# Minibinder design against the sulfur carrier protein ThiS

The target is the sulfur carrier protein ThiS from Cytophagales.

Target sequence: MTLFVNNEPLEAPQPPTLAATIELLALTPLRGLAVAVNDVVVARPDWPACQLREHDRLTIIRATQGG

Starting binder sequence: SKKEFELDLKGLEFLKDEEIAKKIVEIADKSKSDEERYKEIVKYLKEKNLNYPEEPIKSLVNFLGKFSAKTRKAVIDLLKKMKPGPVKIEIINQ

This is the structural model for those sequences.
Amino acid sequence: MTLFVNNEPLEAPQPPTLAATIELLALTPLRGLAVAVNDVVVARPDWPACQLREHDRLTIIRATQGG
Amino acid sequence: SKKEFELDLKGLEFLKDEEIAKKIVEIADKSKSDEERYKEIVKYLKEKNLNYPEEPIKSLVNFLGKFSAKTRKAVIDLLKKMKPGPVKIEIINQ
């Protein structure tokens, strides 16, 4: 299935959860990641239960506050 | 990389207010340049009797300019959940 990550296409195996997609993108460490699906923010505890559908749009940023 | 940004969220606490955040996104979507976005955002904040610190707002304008209209709301909503203070942001691309 095709997803969009920050407007770039990504081919993901089915059935994809948001958690599985984050793992596929190799985004480690997970600290500071913030994710929205179709313009709706999904908190990290909800990633495993978040089911993705064809053409879902993911907005992913990493934000760090440590200064 | 132009995909990395620094924001001072102490200067941007007005984004916690949903009405203000929505208006900031509307201004960013309607404006044709970063200069216009900056001026219109400052004008709006003045009308609301809010502080409008120059450097935090210039950084916000530059950051929002990297996203399309559909994405700006989501990005603002992500920022609203962060603590006040300096933040370094990387946009994830693959």

All structures here, and the direction of every change in binding, come from computation and have not been checked by measurement.

## The binder's C-terminal loops

The first design carries K83L and underperforms the starting binder in silico by a wide margin. Loop residue K83 lies against target Q65 and hydrogen-bonds to it through its backbone. Leucine keeps that backbone but may be a poor neighbour for a polar glutamine. The modelled complex is too uncertain to show the cause, and the starting binder remains the working design.

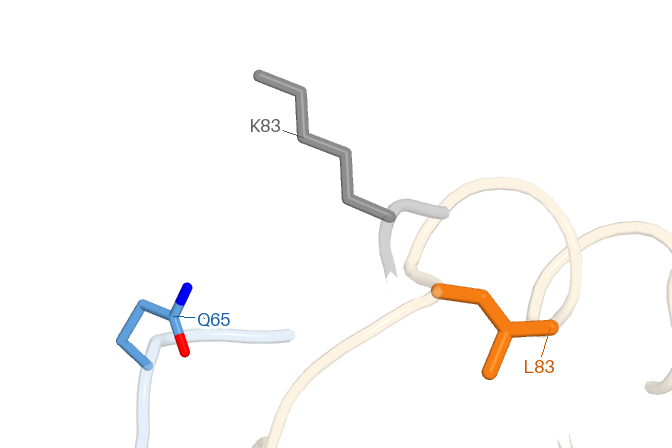
K83L beside target Q65, with the old side chain in gray, the new one in orange and the target in blue. Dashes in these pictures mark polar contacts in a single prediction; only those that persist from model to model count as bonds in the text.

I92L is predicted to destabilize the complex and is dropped. Loop residue I92 nestles against target L27, I60 and I61, with backbone hydrogen bonds to N6 and I60. Leucine preserves both bonds but trades the I61 contact for R62. Since the two residues are isomers, the likely issue is shape, with isoleucine's earlier branch fitting this hydrophobic patch better.

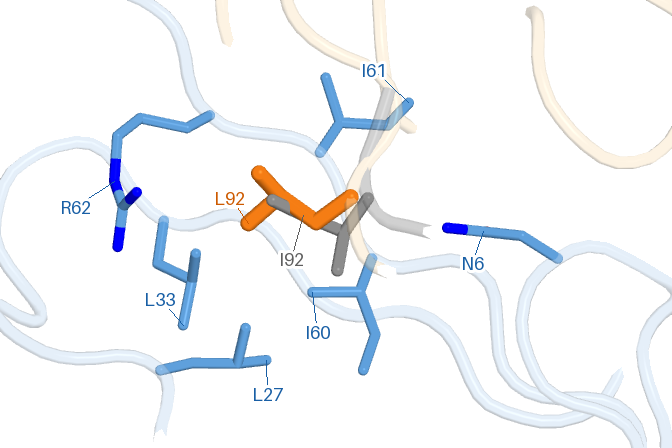
I92L among target N6, L27, L33, I60, I61 and R62.

## The helix facing target D39 and V41

With A74I, in the binder's fifth helix, predicted stability is about unchanged. Alanine touches target D39, whereas isoleucine reaches T59 and I61. Binder K70 gains a salt bridge to target D39 but also approaches the positively charged R57, and binder V87 and I89 lose contact with target A63 and I61, respectively. The gains and losses may cancel, and A74 stays.

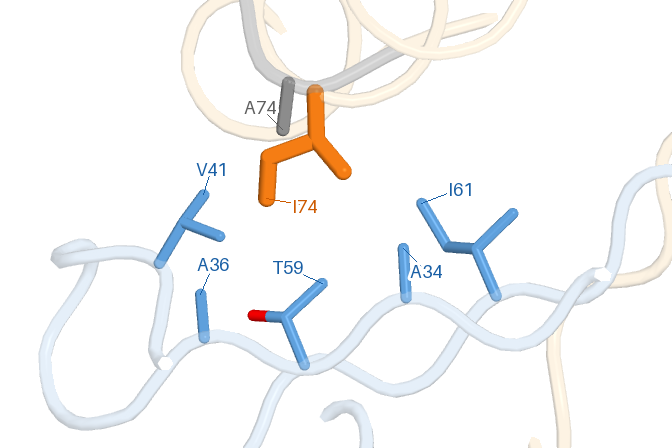
A74I with target A34, A36, V41, T59 and I61, the old binder overlaid on the new pose.

The K81F design performs on a par with the working design in silico and is not kept. K81, further along the helix, rests against target V41, while phenylalanine finds no lasting partner. The lysine's contact therefore seems to contribute little.

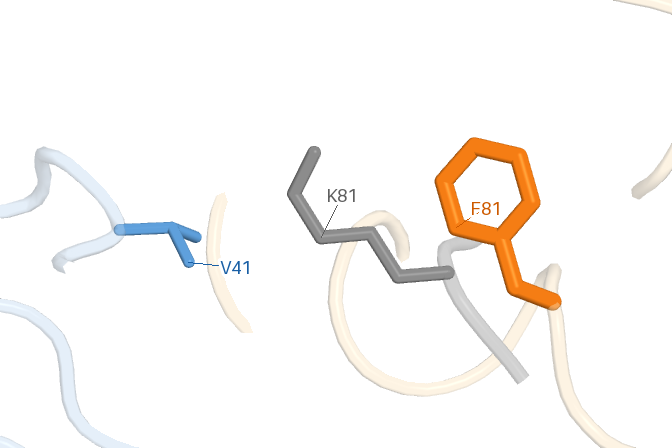
K81F near target V41.

D77E is predicted to stabilize the complex and enters the working design. Both acids only graze target D39 and V41, so the differences lie elsewhere. Binder S68 gains a hydrogen bond to target N7, the K70 backbone bonds to target R57, and binder K73 meets target D39, while binder I91 leaves target N6. Glutamate favors helices more than aspartate does and may help seat this segment.

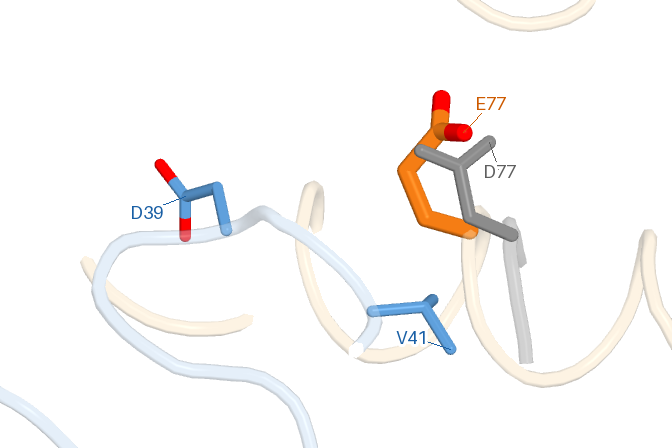
D77E beside target D39 and V41.

The next design, L78K, underperforms in silico and is set aside. L78 extends from the helix onto a hydrophobic surface formed by target A34, V35, A36, V41, T59 and I61. Lysine keeps A34 but shifts toward G32 and A63, hydrogen-bonding to the L33 backbone. The contacts that arrived with D77E also vanish. A new polar bond apparently cannot repay the lost nonpolar packing.

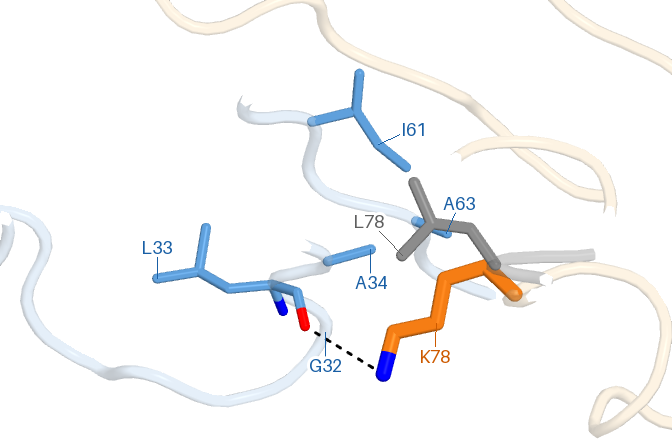
L78K with target G32, L33, A34, I61 and A63, the old binder overlaid on the new pose.

## The paired strand and the periphery

E90Q leaves the predicted stability much as it was and is not adopted. This residue sits in the binder's second strand and pairs backbone to backbone with target R62, as glutamine also does. The main chain seems to do the work, with little need for a negative charge beside the arginine.

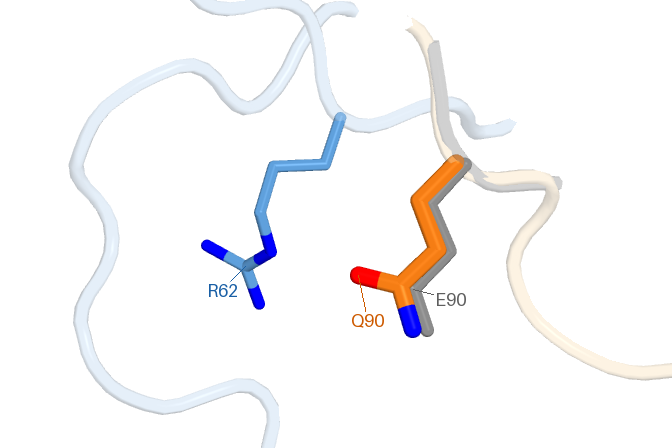
E90Q opposite target R62.

The design with D29N outperforms the working design in silico and replaces it. Position 29 lies in the binder's second helix, where neither residue keeps contact with the target. The substitution removes a negative charge, but the interface contacts do not explain the gain.

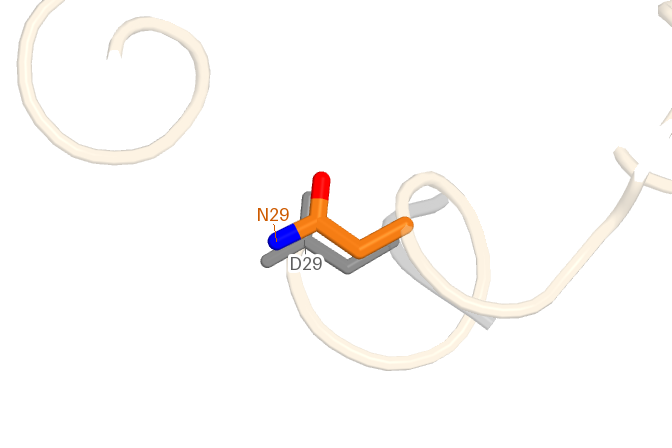
D29N, with no target residue close enough to be drawn.

K81P makes no appreciable difference in silico, so lysine stays. Like phenylalanine, proline gives up target V41. Binder I92 gains a backbone bond to target I60, binder A74 loses one to target D39, and binder Q94 swaps a bond to target P9 for contact with L25. Proline usually disrupts helices, but may be tolerated because this is the helix's last residue.

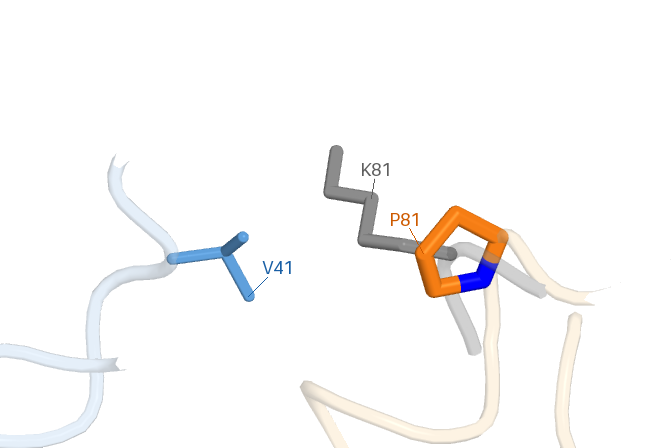
K81P near target V41.

## The interface helix and its flanking loops

M82G is predicted to destabilize the complex severely and is discarded. Just past the helix, M82 lies against target A63, whereas glycine merely brushes Q65. Binder A74 and V75 now meet target I61, and binder S68, K70 and K73 lose their holds on target N7, R57 and D39. Removing the side chain probably both strips away packing and loosens the loop.

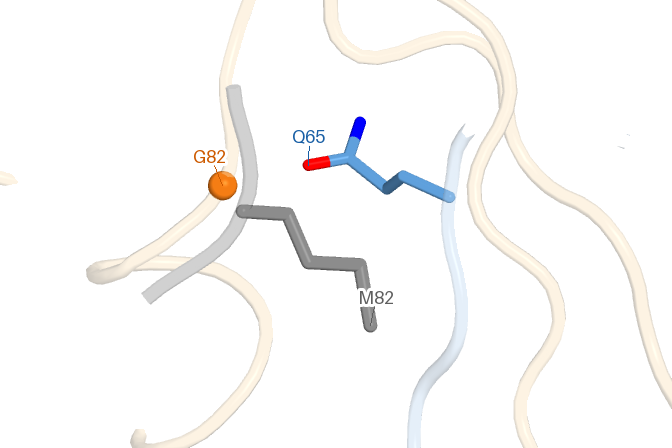
M82G near target Q65, the old binder overlaid on the new pose.

In silico, K70Q underperforms the working design, which keeps its lysine. Either residue at this loop position bonds to target R57 through its backbone. The losses fall elsewhere: the hydrogen bonds from binder A74 to target D39 and from binder Q94 to target P9, and the contact of binder I92 with target L33. The positive charge may help near the acidic D39, though no direct contact establishes this.

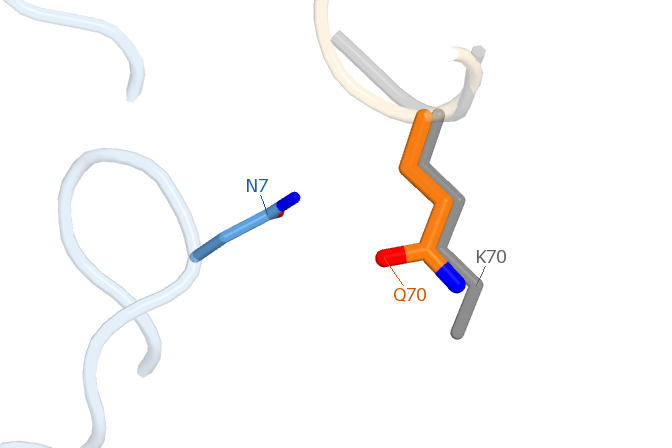
K70Q near target N7.

For L78E, the prediction is a strongly destabilized complex, and leucine is retained. Glutamate touches target A34 and A63, abandoning V35, A36, V41 and I61. As with lysine, the contacts of binder S68, K70 and K73 with target N7, R57 and D39 disappear. This nonpolar surface seems ill suited to either charge, presumably because it offers little to replace the water around a charged group.

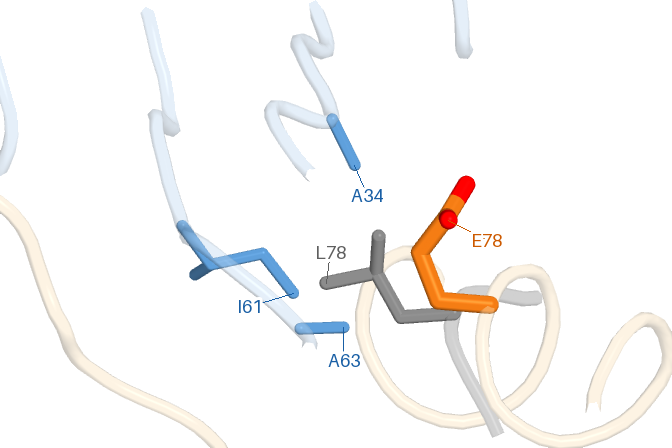
L78E with target A34, I61 and A63, the old binder overlaid on the new pose.

A74Y underperforms heavily in silico and is not carried forward. In the working design, alanine sits close against target D39 and T59, with a backbone hydrogen bond to D39. Tyrosine instead reaches target A36 and V41 and bonds to the V35 backbone, while binder S68, K70 and K73 again lose their partners. Isoleucine was tolerated here in an earlier background, so the site may accept moderate bulk but not a long ring that intrudes on the surface L78 occupies.

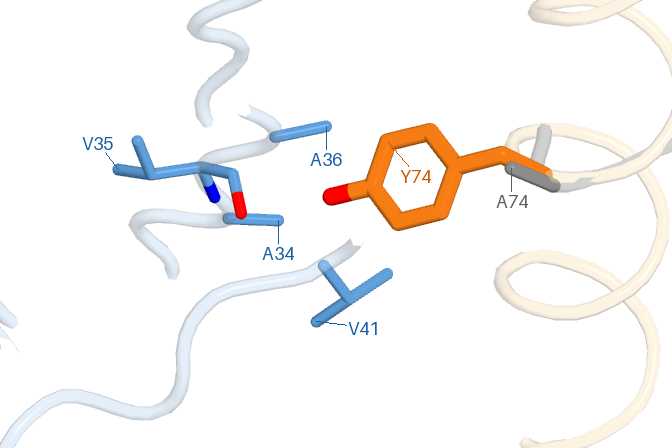
A74Y with target A34, V35, A36 and V41, the old binder overlaid on the new pose.

The V75H substitution is predicted to stabilize the complex, and it joins the working design. Valine at this helix position hardly reaches target T59, whereas histidine settles against it. The longer, partly polar ring plausibly suits a threonine at the edge of the hydrophobic surface, and the gain comes despite the loss of binder A74's backbone bond to target D39.

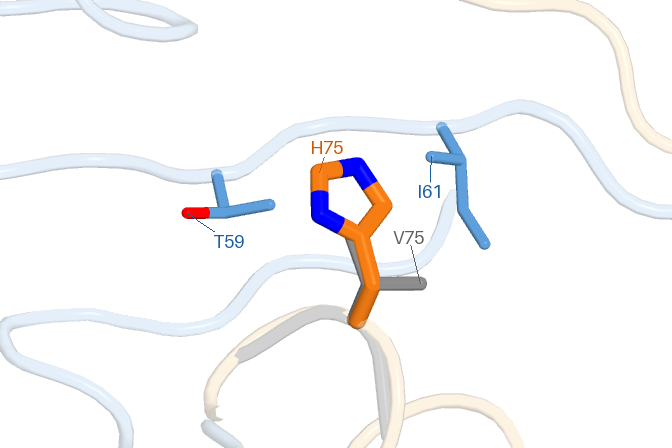
V75H beside target T59 and I61.

Tried with H75 in place, L78E underperforms by a large margin in silico and is dropped. Of leucine's partners, glutamate retains only target A34. Binder F67 picks up target T59 and I61, and H75 also meets I61, but binder K70 releases target R57, and binder K73 and A74 leave target D39. These rearrangements do not appear to compensate for placing an acid on the hydrophobic surface.

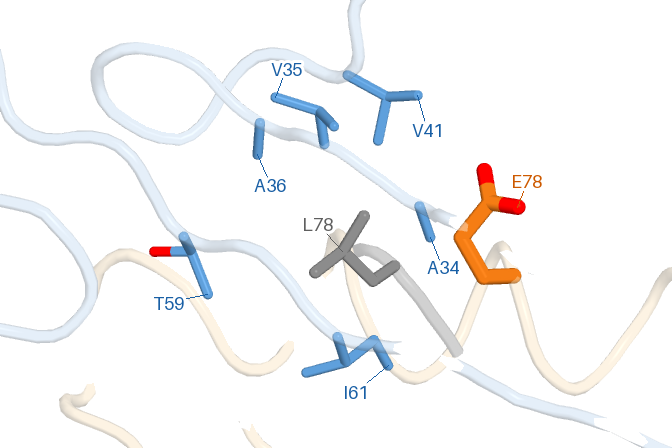
L78E with target A34, V35, A36, V41, T59 and I61.

L78V is predicted to destabilize the complex substantially, so L78 stays. Valine holds target A34 and I61 but loses V35, A36, V41 and T59. Binder M82 gains contact with target Q65, and binder I92 a backbone bond to target I60. Being nonpolar is apparently not enough: valine is shorter and less comfortable in a helix, and like the charged replacements it covers only part of the surface.

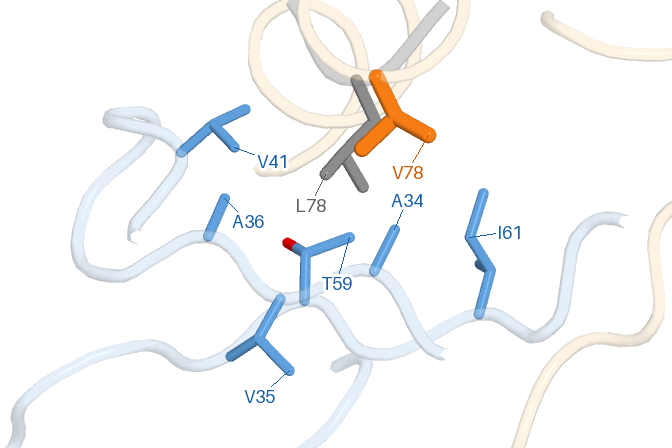
L78V with target A34, V35, A36, V41, T59 and I61.

## The interface as a whole

The best design combines D29N, V75H and D77E. It far outperforms the starting binder in silico, and its interface is modelled with confidence.

Final binder sequence: SKKEFELDLKGLEFLKDEEIAKKIVEIANKSKSDEERYKEIVKYLKEKNLNYPEEPIKSLVNFLGKFSAKTRKAHIELLKKMKPGPVKIEIINQ

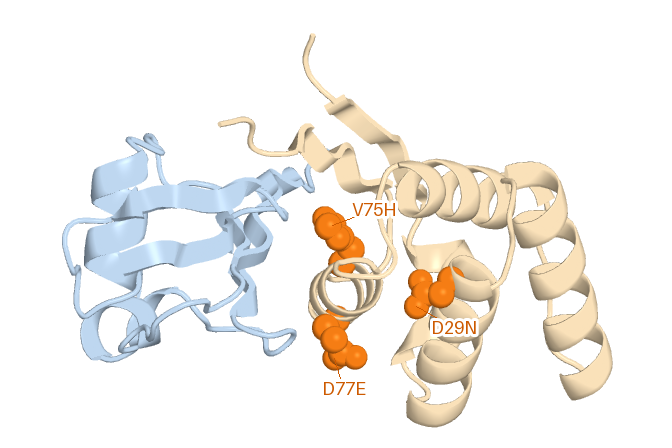
The whole final complex, with the target in pale blue, the binder in pale orange and the side chains that differ from the start as orange spheres.

The predictions favor a helix anchored by leucine at binder position 78, spanning target A34, V35, A36, V41, T59 and I61. Around it they favor a compact residue at 74, facing target D39 and T59, histidine over valine at 75, against target T59, and glutamate over aspartate at 77. In the flanking loops, the preferred residues are lysine at 70, methionine at 82 against target A63, and lysine at 83 beside target Q65.

The binder's strand supplies the other part of the modelled interface. K88 and E90 pair through their backbones with target T64 and R62, while nonpolar V87 and I89 cover target A63 and I61. Just beyond, isoleucine is preferred to leucine at 92, against target L27, L33, I60 and I61. Positions 81 and 90 tolerate the replacements tried, and asparagine at the distant position 29 is favored for reasons the contacts leave open.

The predictions argue most strongly against a charged or shortened side chain at 78, tyrosine at 74, glycine at 82 and leucine at 83. For this target, they favor keeping the hydrophobic surface covered and the helix closely seated, even over a substitution that offers a new hydrogen bond.